Designing an antibody against a molybdate transport regulator

The target is a molybdate transport system regulatory protein from Coriobacteriia, possibly a single domain of it. The site is mostly helical and rich in glutamines and acidic residues, with a short loop near the N-terminus alongside.

Target sequence: MGTLEELVINVRISIANPSAPSESMFGPGIAKLCDGVRELGSLNAAAKSMGMAYSKAWRIIKDTESTLGIQLLDRDGAHGSQLTEEGNRLLDVYQSISQQLQEDGEALYHKELGTNG

The binder is an antibody Fv, numbered sequentially along each chain. Starting design: VH: EVQLVESGGGLVQPGRSLRLSCAASGFTFSSYTMHWVRQAPGKGLEWVSGIRALDGSTDYADSVKGRFTISRDNAKNSLYLQMNSLRAEDTALYYCAKKGFTFDPWHNGLRYWGQGTLVTVSS VL: DIQMTQSPSSLSASVGDRVTITCRASQSISSLLNWFQHKPGKAPKLLIYGASILQSGVPSRFSGSGSGTDFTLTISSLQPEDFATYYCQQRPPGLRYTFGQGTKLEIK

The predicted pose of the binder on its target:
Amino acid sequence: MGTLEELVINVRISIANPSAPSESMFGPGIAKLCDGVRELGSLNAAAKSMGMAYSKAWRIIKDTESTLGIQLLDRDGAHGSQLTEEGNRLLDVYQSISQQLQEDGEALYHKELGTNG
Amino acid sequence: EVQLVESGGGLVQPGRSLRLSCAASGFTFSSYTMHWVRQAPGKGLEWVSGIRALDGSTDYADSVKGRFTISRDNAKNSLYLQMNSLRAEDTALYYCAKKGFTFDPWHNGLRYWGQGTLVTVSS
Amino acid sequence: DIQMTQSPSSLSASVGDRVTITCRASQSISSLLNWFQHKPGKAPKLLIYGASILQSGVPSRFSGSGSGTDFTLTISSLQPEDFATYYCQQRPPGLRYTFGQGTKLEIK
Repeated sequence: MGTLEELVINVRISIANPSAPSESMFGPGIAKLCDGVRELGSLNAAAKSMGMAYSKAWRIIKDTESTLGIQLLDRDGAHGSQLTEEGNRLLDVYQSISQQLQEDGEALYHKELGTNG
Repeated sequence: EVQLVESGGGLVQPGRSLRLSCAASGFTFSSYTMHWVRQAPGKGLEWVSGIRALDGSTDYADSVKGRFTISRDNAKNSLYLQMNSLRAEDTALYYCAKKGFTFDPWHNGLRYWGQGTLVTVSS
Repeated sequence: DIQMTQSPSSLSASVGDRVTITCRASQSISSLLNWFQHKPGKAPKLLIYGASILQSGVPSRFSGSGSGTDFTLTISSLQPEDFATYYCQQRPPGLRYTFGQGTKLEIK
């Protein structure tokens, strides 16, 4: 049983190319893939952790790279991948903004409910 | 790698002032809320103060409100705690701390801590 | 403000024992509760967040449960390295964090 006060806002963001606003964006899905590459050492491991086929993960990466005009992954061999410098920077920015907005959203959600707390 | 290094602790007489610093590296300091947490000898952990990244808004534990001031300098990646009108009960190990990132809203605990700087308030 | 009350304040147990530590919040905090382990001379270590989710690198013998006001940390088979003080910690939707008073776990 829940009351509105027991609910939690979930803030999701996407980073887009303003010249291609209706195309692929750096949103939660690709951010998780990139985080998985960084933490698990390969795109295949990242995709598996998300229940995603490897070929779909590759397509998402390549489409996003094309739309954003940046390279997110380097291949370093048959079994590994790593983020490029640009990919790491973008993921860091995504994570920091996402955490800040989530924290602010939690405070605003309770303020907007008019709680006595 | 995230690193937080506190400094500025020392021995000080009651009624005097002390300023603590926390040097941050390995993350975008200007994007994160920062906190001070302390532990008095033989006591538990006590949250002291926090400061938001975006608007600089602050809050304080009742035990220190009006005496302590938290601040930050984003250009220097530094967090500060100005402690005025110090009392014997302010004797503690002072930590700076920040949350880790997660993709879920309830993954938001204070994951990263410094080693602490000791403040001793004694005659 | 929300107060967090832990039980017991201290306990002694043997290696291999199942240990439970409880935490009660003075008002509902949903599942916004964390558990920390703190050993002398070291910084506190986050064990569990969101009441029940293990931080990466934490042994699976640690588990958490509860929501609302009543929460439990369980160590299923106590190990010698688990000697520490354990804190629950509540994060309301503001800046203010609240720790319980701590539970000191001693290993016989």

All structures and binding changes here come from computational prediction, not from lab measurement.

Initially, heavy R52, heavy K99 and light R91 form salt bridges with target D104, E103 and E106, respectively. In CDR-H3, heavy F101 rests on target Q95, heavy F103 on target A31, K32 and D35, and heavy P105 on target Q102. Each round mutates the baseline, the best design so far.

Round 1 combines heavy R52K and A53L in CDR-H2, and scores below the baseline. Before, heavy R52 pairs with target D104 and heavy A53 grazes target Q100; afterwards, no reliable pose emerges. Lysine's shorter reach or leucine's bulk could be responsible.

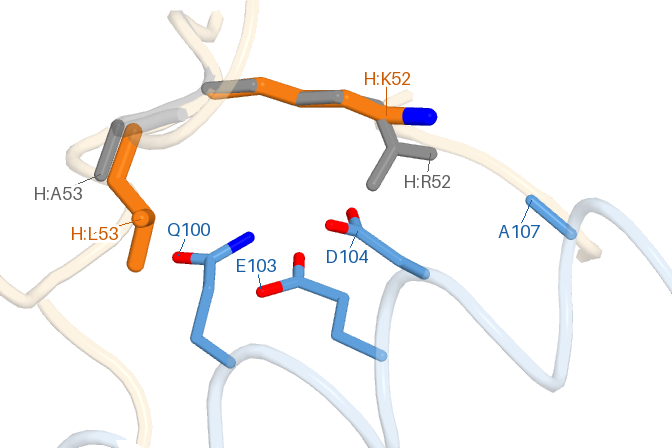
Heavy R52K and A53L overlaid on the earlier pose near target Q100, E103 and D104, with old side chains gray, new ones orange and target residues blue. These views use one predicted model apiece and draw its polar contacts as dashes; only those that persist from model to model count as bonds in the text.

In round 2, heavy S31D with light R91W scores level with the baseline, which stays. Heavy D31, in CDR-H1, packs against target Q100, which serine only brushed. Light W91, in CDR-L3, gives up the salt bridge and hardly reaches target E106. New contacts elsewhere, including light P93 against target E6, may compensate.

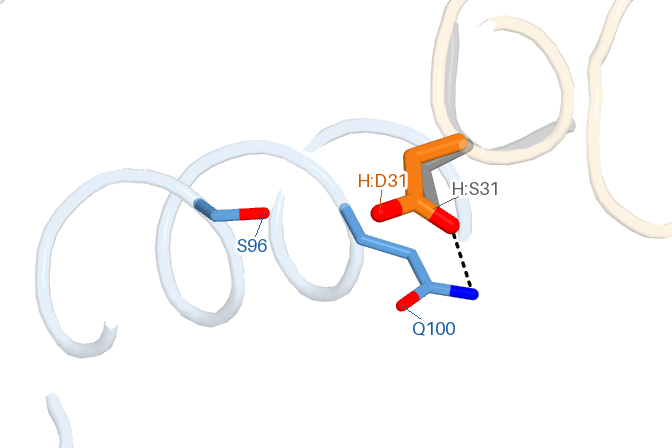
Heavy S31D beside target S96 and Q100, with the old binder overlaid on the new pose.

Round 3 tries heavy F101M, which is expected to hurt. The phenylalanine lies against target Q95, whereas the methionine variant cannot be placed with confidence. A flat, rigid ring may seat this loop better than a flexible chain.

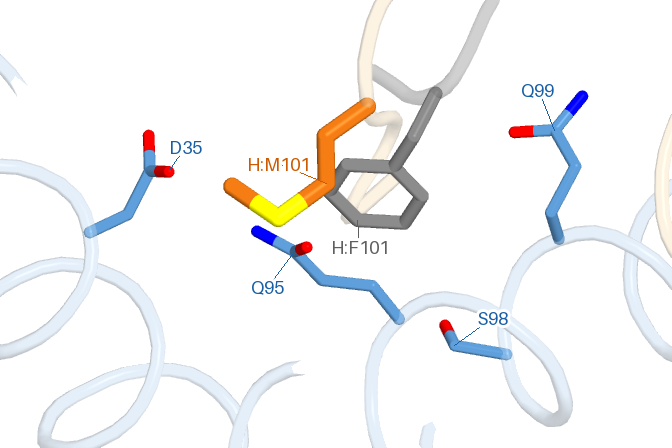
Heavy F101M near target D35, Q95, S98 and Q99.

Heavy A53Y and P105L, paired in round 4, score below the baseline. Heavy A53 sits at the edge of target Q100 and heavy P105 against target Q102, but the variant's pose is too uncertain to read. Crowding from tyrosine or loss of proline's backbone restraint might explain it.

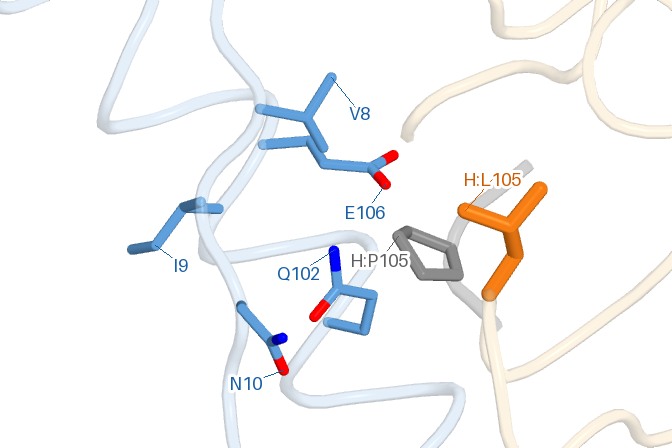
Heavy P105L near target V8, N10, Q102 and E106.

Light S30W, in round 5, makes no real difference to the score and is not kept. Tryptophan turns a glancing CDR-L1 contact with target E6 into proper packing, but covering a charged, probably exposed residue seems to earn little.

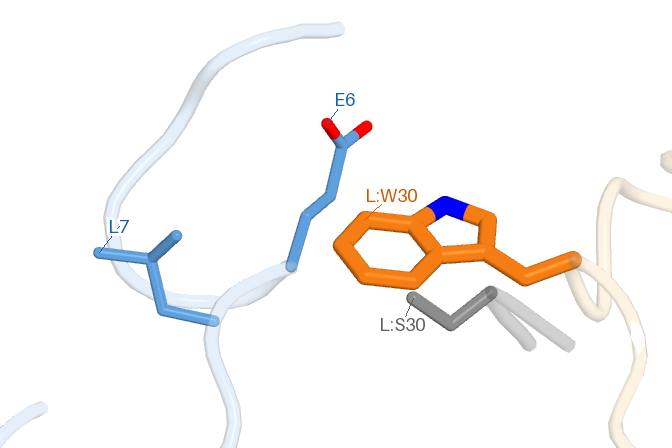
Light S30W beside target E6 and L7.

Round 6 makes heavy S31N and scores on a par with the unchanged baseline. Where serine skims target S96 and Q100, asparagine hydrogen-bonds to the first and packs on the second. Polar groups must shed water to pair up, so an added bond need not bring a net gain.

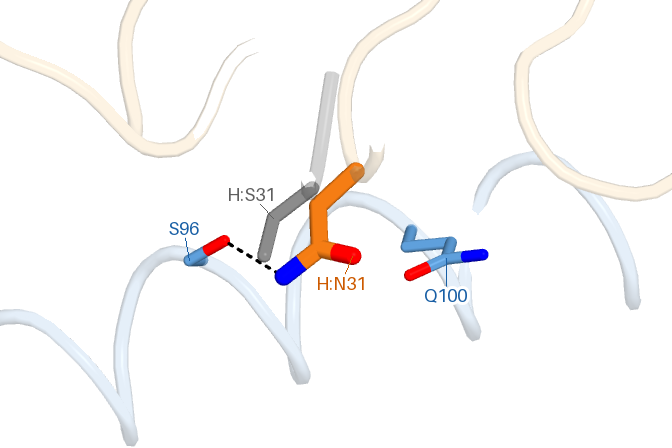
Heavy S31N beside target S96 and Q100.

Round 7 introduces heavy K99S and N108Q in CDR-H3, and scores above the baseline. Heavy position 99 trades its salt bridge with target E103 for a hydrogen bond to target Q99. Heavy Q108 brushes target Q99, Q102 and E103, where asparagine had no lasting contact. The pose shifts: heavy T33 loses its bond to target E103, while heavy T28 and Y32 bond to target D92 and the heavy S31 backbone to target S96. This new seating may be the benefit, though the round cannot divide the credit. Both mutations enter the baseline.

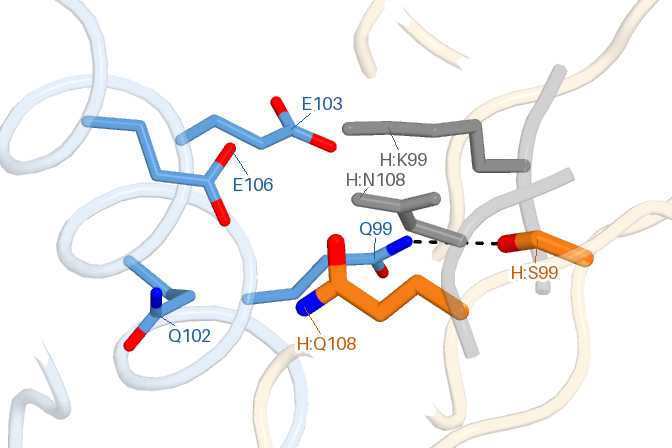
Heavy K99S and N108Q near target Q99, Q102, E103 and E106.

With heavy P105Y and L110F, round 8 scores about even, so neither is adopted. Heavy P105 now packs on target V8, N10 and Q102; tyrosine keeps only the loop contacts, V8 and N10. Heavy position 110 makes no consistent contact either way, and light S30 gains a bond to the target E6 backbone.

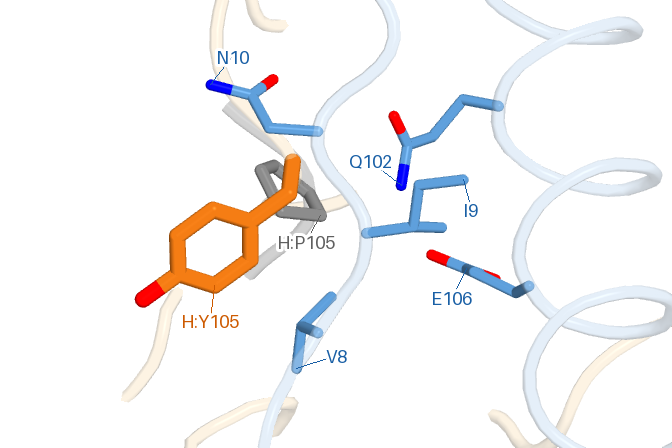
Heavy P105Y near target V8, N10 and Q102.

In round 9, heavy F103W with D104S is expected to hurt. Tryptophan keeps phenylalanine's packing on target A31, K32, D35 and Y94 and adds a hydrogen bond to target D35. However, serine drops heavy D104's faint contact with target N10, and light S28 loses its bond to target E6. Either mutation may have nudged the binder out of position.

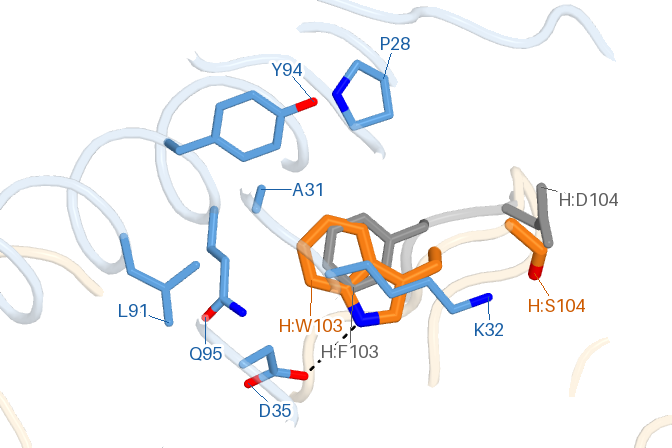
Heavy F103W and D104S, with target A31, K32, D35 and Y94.

Round 10, heavy T28P with L54F, scores far below the baseline. Proline lacks threonine's hydroxyl and merely packs on target D92, which also loses its bond to heavy Y32. In CDR-H2, heavy L54 spans target S96, I97 and Q100, but phenylalanine meets only Q100. Both lost hydrogen bonds and poorer fit are plausible causes.

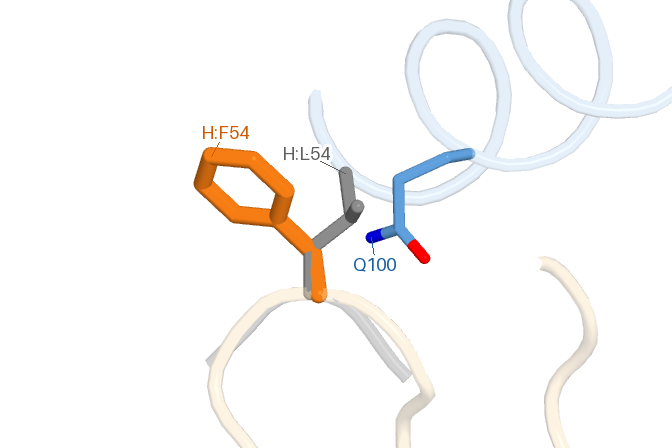
Heavy L54F beside target Q100, with the old binder overlaid on the new pose.

Heavy F101W and P105G come together in round 11 and are expected to hurt badly. In the baseline, heavy F101 covers target Q95 and S98, and heavy P105 spans the target's loop and Q102. The variant finds no dependable pose, perhaps because the ring is too large or glycine leaves CDR-H3 too floppy.

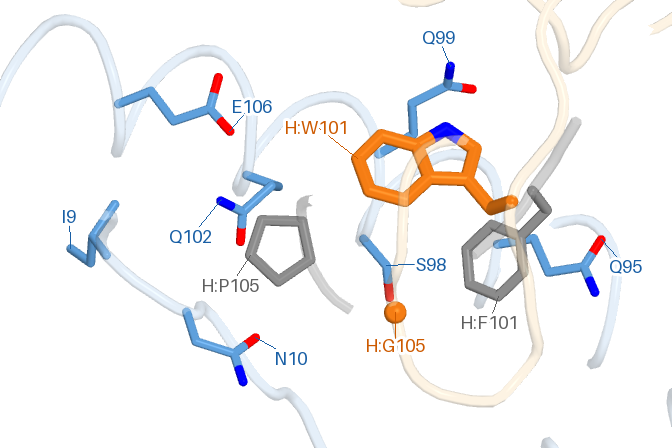
Heavy F101W and P105G overlaid on the earlier pose near target N10, Q95, S98 and Q102.

Round 12 pairs heavy F101H with light R91Y and scores well below the baseline. The smaller, more polar histidine keeps target Q95 but loses S98. Tyrosine exchanges the salt bridge to target E106 for a hydrogen bond to target E103, and the bond from light S28 to target E6 disappears. Rounds 2 and 3 cast more suspicion on the histidine, although they used other substitutions and an earlier pose.

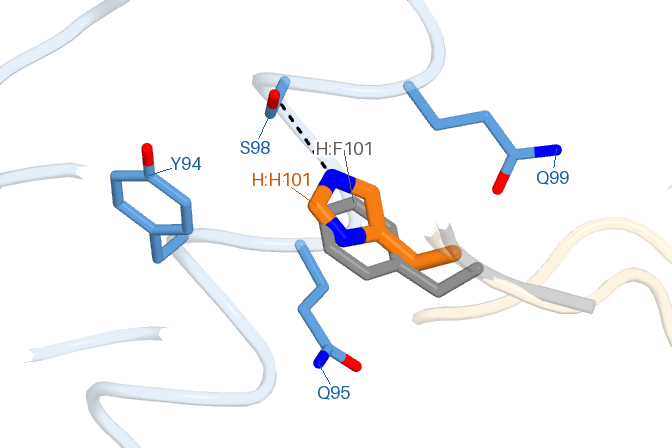
Heavy F101H near target Y94, Q95, S98 and Q99.

The reversion heavy S99K, in round 13, scores far below the baseline. Lysine regains the salt bridge to target E103 in place of serine's bond to target Q99. The pose shifts, and the CDR-H1 bonds to target D92 and S96 vanish. Since heavy Q108 is still present, this isolates serine's value: the long lysine apparently holds the binder in a less favorable position, despite its matching charge.

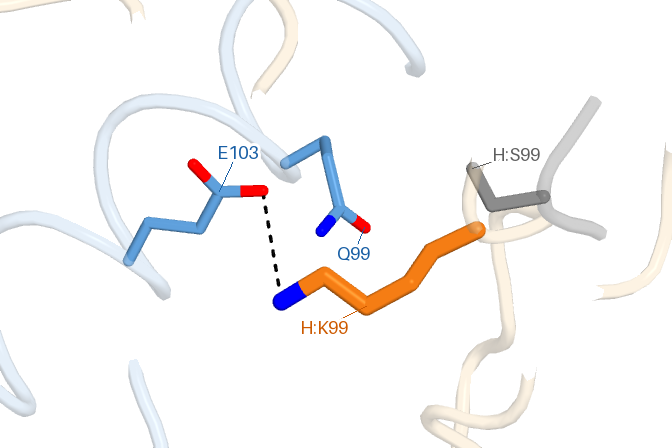
Heavy S99K beside target Q99 and E103.

Round 14 tests heavy P105Y alone, and it is expected to hurt. Tyrosine again keeps target V8 and N10 but loses Q102, and light S28 lets go of target E6. Heavy L110F may therefore have offset a cost in round 8, although it makes no contact that explains how.

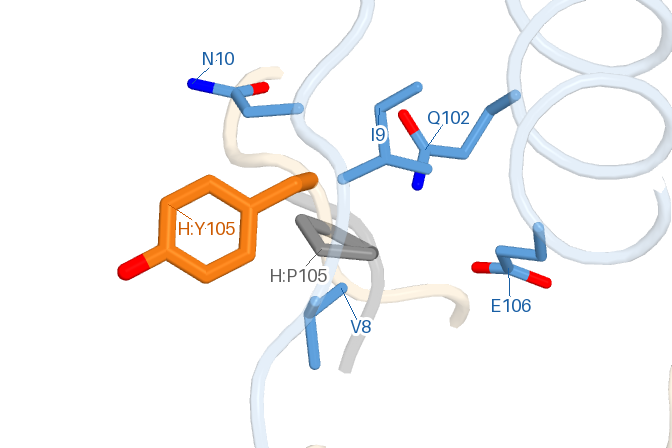
Heavy P105Y near target V8, N10, Q102 and E106.

In round 15, heavy T102Y is expected to help. Threonine makes no persistent contact, whereas tyrosine lies along target S98, Q99 and Q102, hydrogen-bonds to Q102, and bonds through its own backbone to target Q95. Heavy F101 also reaches target L91, and heavy R111 gains a salt bridge to target E39. A broad ring with a polar tip seems to suit this glutamine-lined face, outweighing bonds lost by heavy S31 and Y32. The mutation joins the baseline.

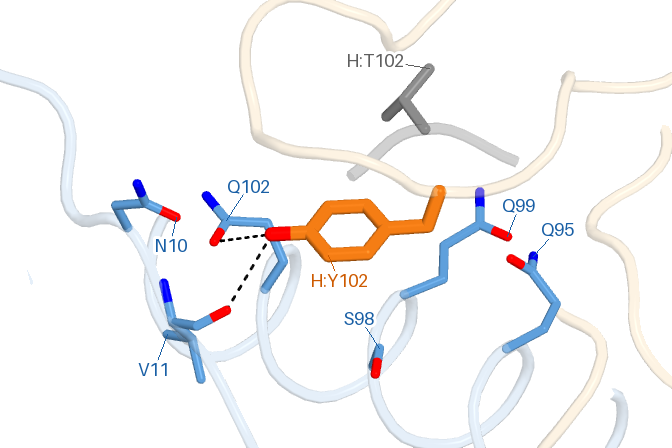
Heavy T102Y near target Q95, S98, Q99 and Q102.

The best design carries heavy K99S, T102Y and N108Q. It scores far above the start, with moderate confidence in its predicted interface.

Final design: VH: EVQLVESGGGLVQPGRSLRLSCAASGFTFSSYTMHWVRQAPGKGLEWVSGIRALDGSTDYADSVKGRFTISRDNAKNSLYLQMNSLRAEDTALYYCAKSGFYFDPWHQGLRYWGQGTLVTVSS VL: DIQMTQSPSSLSASVGDRVTITCRASQSISSLLNWFQHKPGKAPKLLIYGASILQSGVPSRFSGSGSGTDFTLTISSLQPEDFATYYCQQRPPGLRYTFGQGTKLEIK

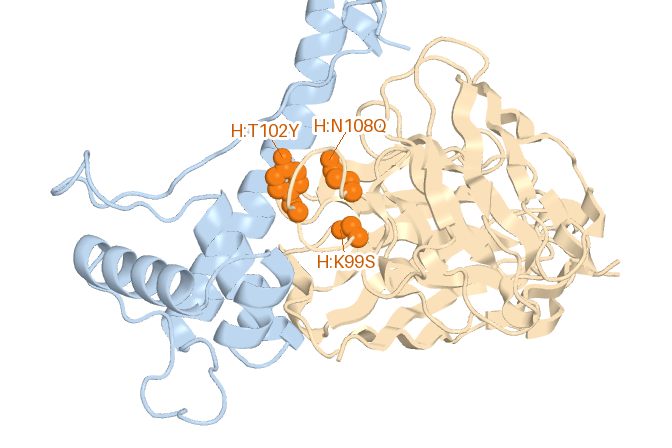
The final complex, with the target pale blue, the binder pale orange and side chains that differ from the start as orange spheres.

For this target, the predictions favor a CDR-H3 fitted to the helix around target Q95 to Q102, with small, polar serine at heavy 99, phenylalanine at heavy 101, tyrosine at heavy 102 and proline at heavy 105. Around that core, the modelled interface uses heavy T28's hydroxyl on target D92, heavy L54 on target I97 and Q100, and heavy F103 on target K32. Arginines meet the acidic residues: heavy R52 at target E103 and D104, heavy R111 at target E39, and light R91 at target E106. Support for these surrounding positions is weaker, resting on contacts and paired mutations.

The predictions argue against lysine at heavy 99, against replacing heavy F101 or P105 and, more tentatively, against bulk at heavy 53 and 54. Extra contacts at heavy 31 or light 30 bring no clear predicted gain.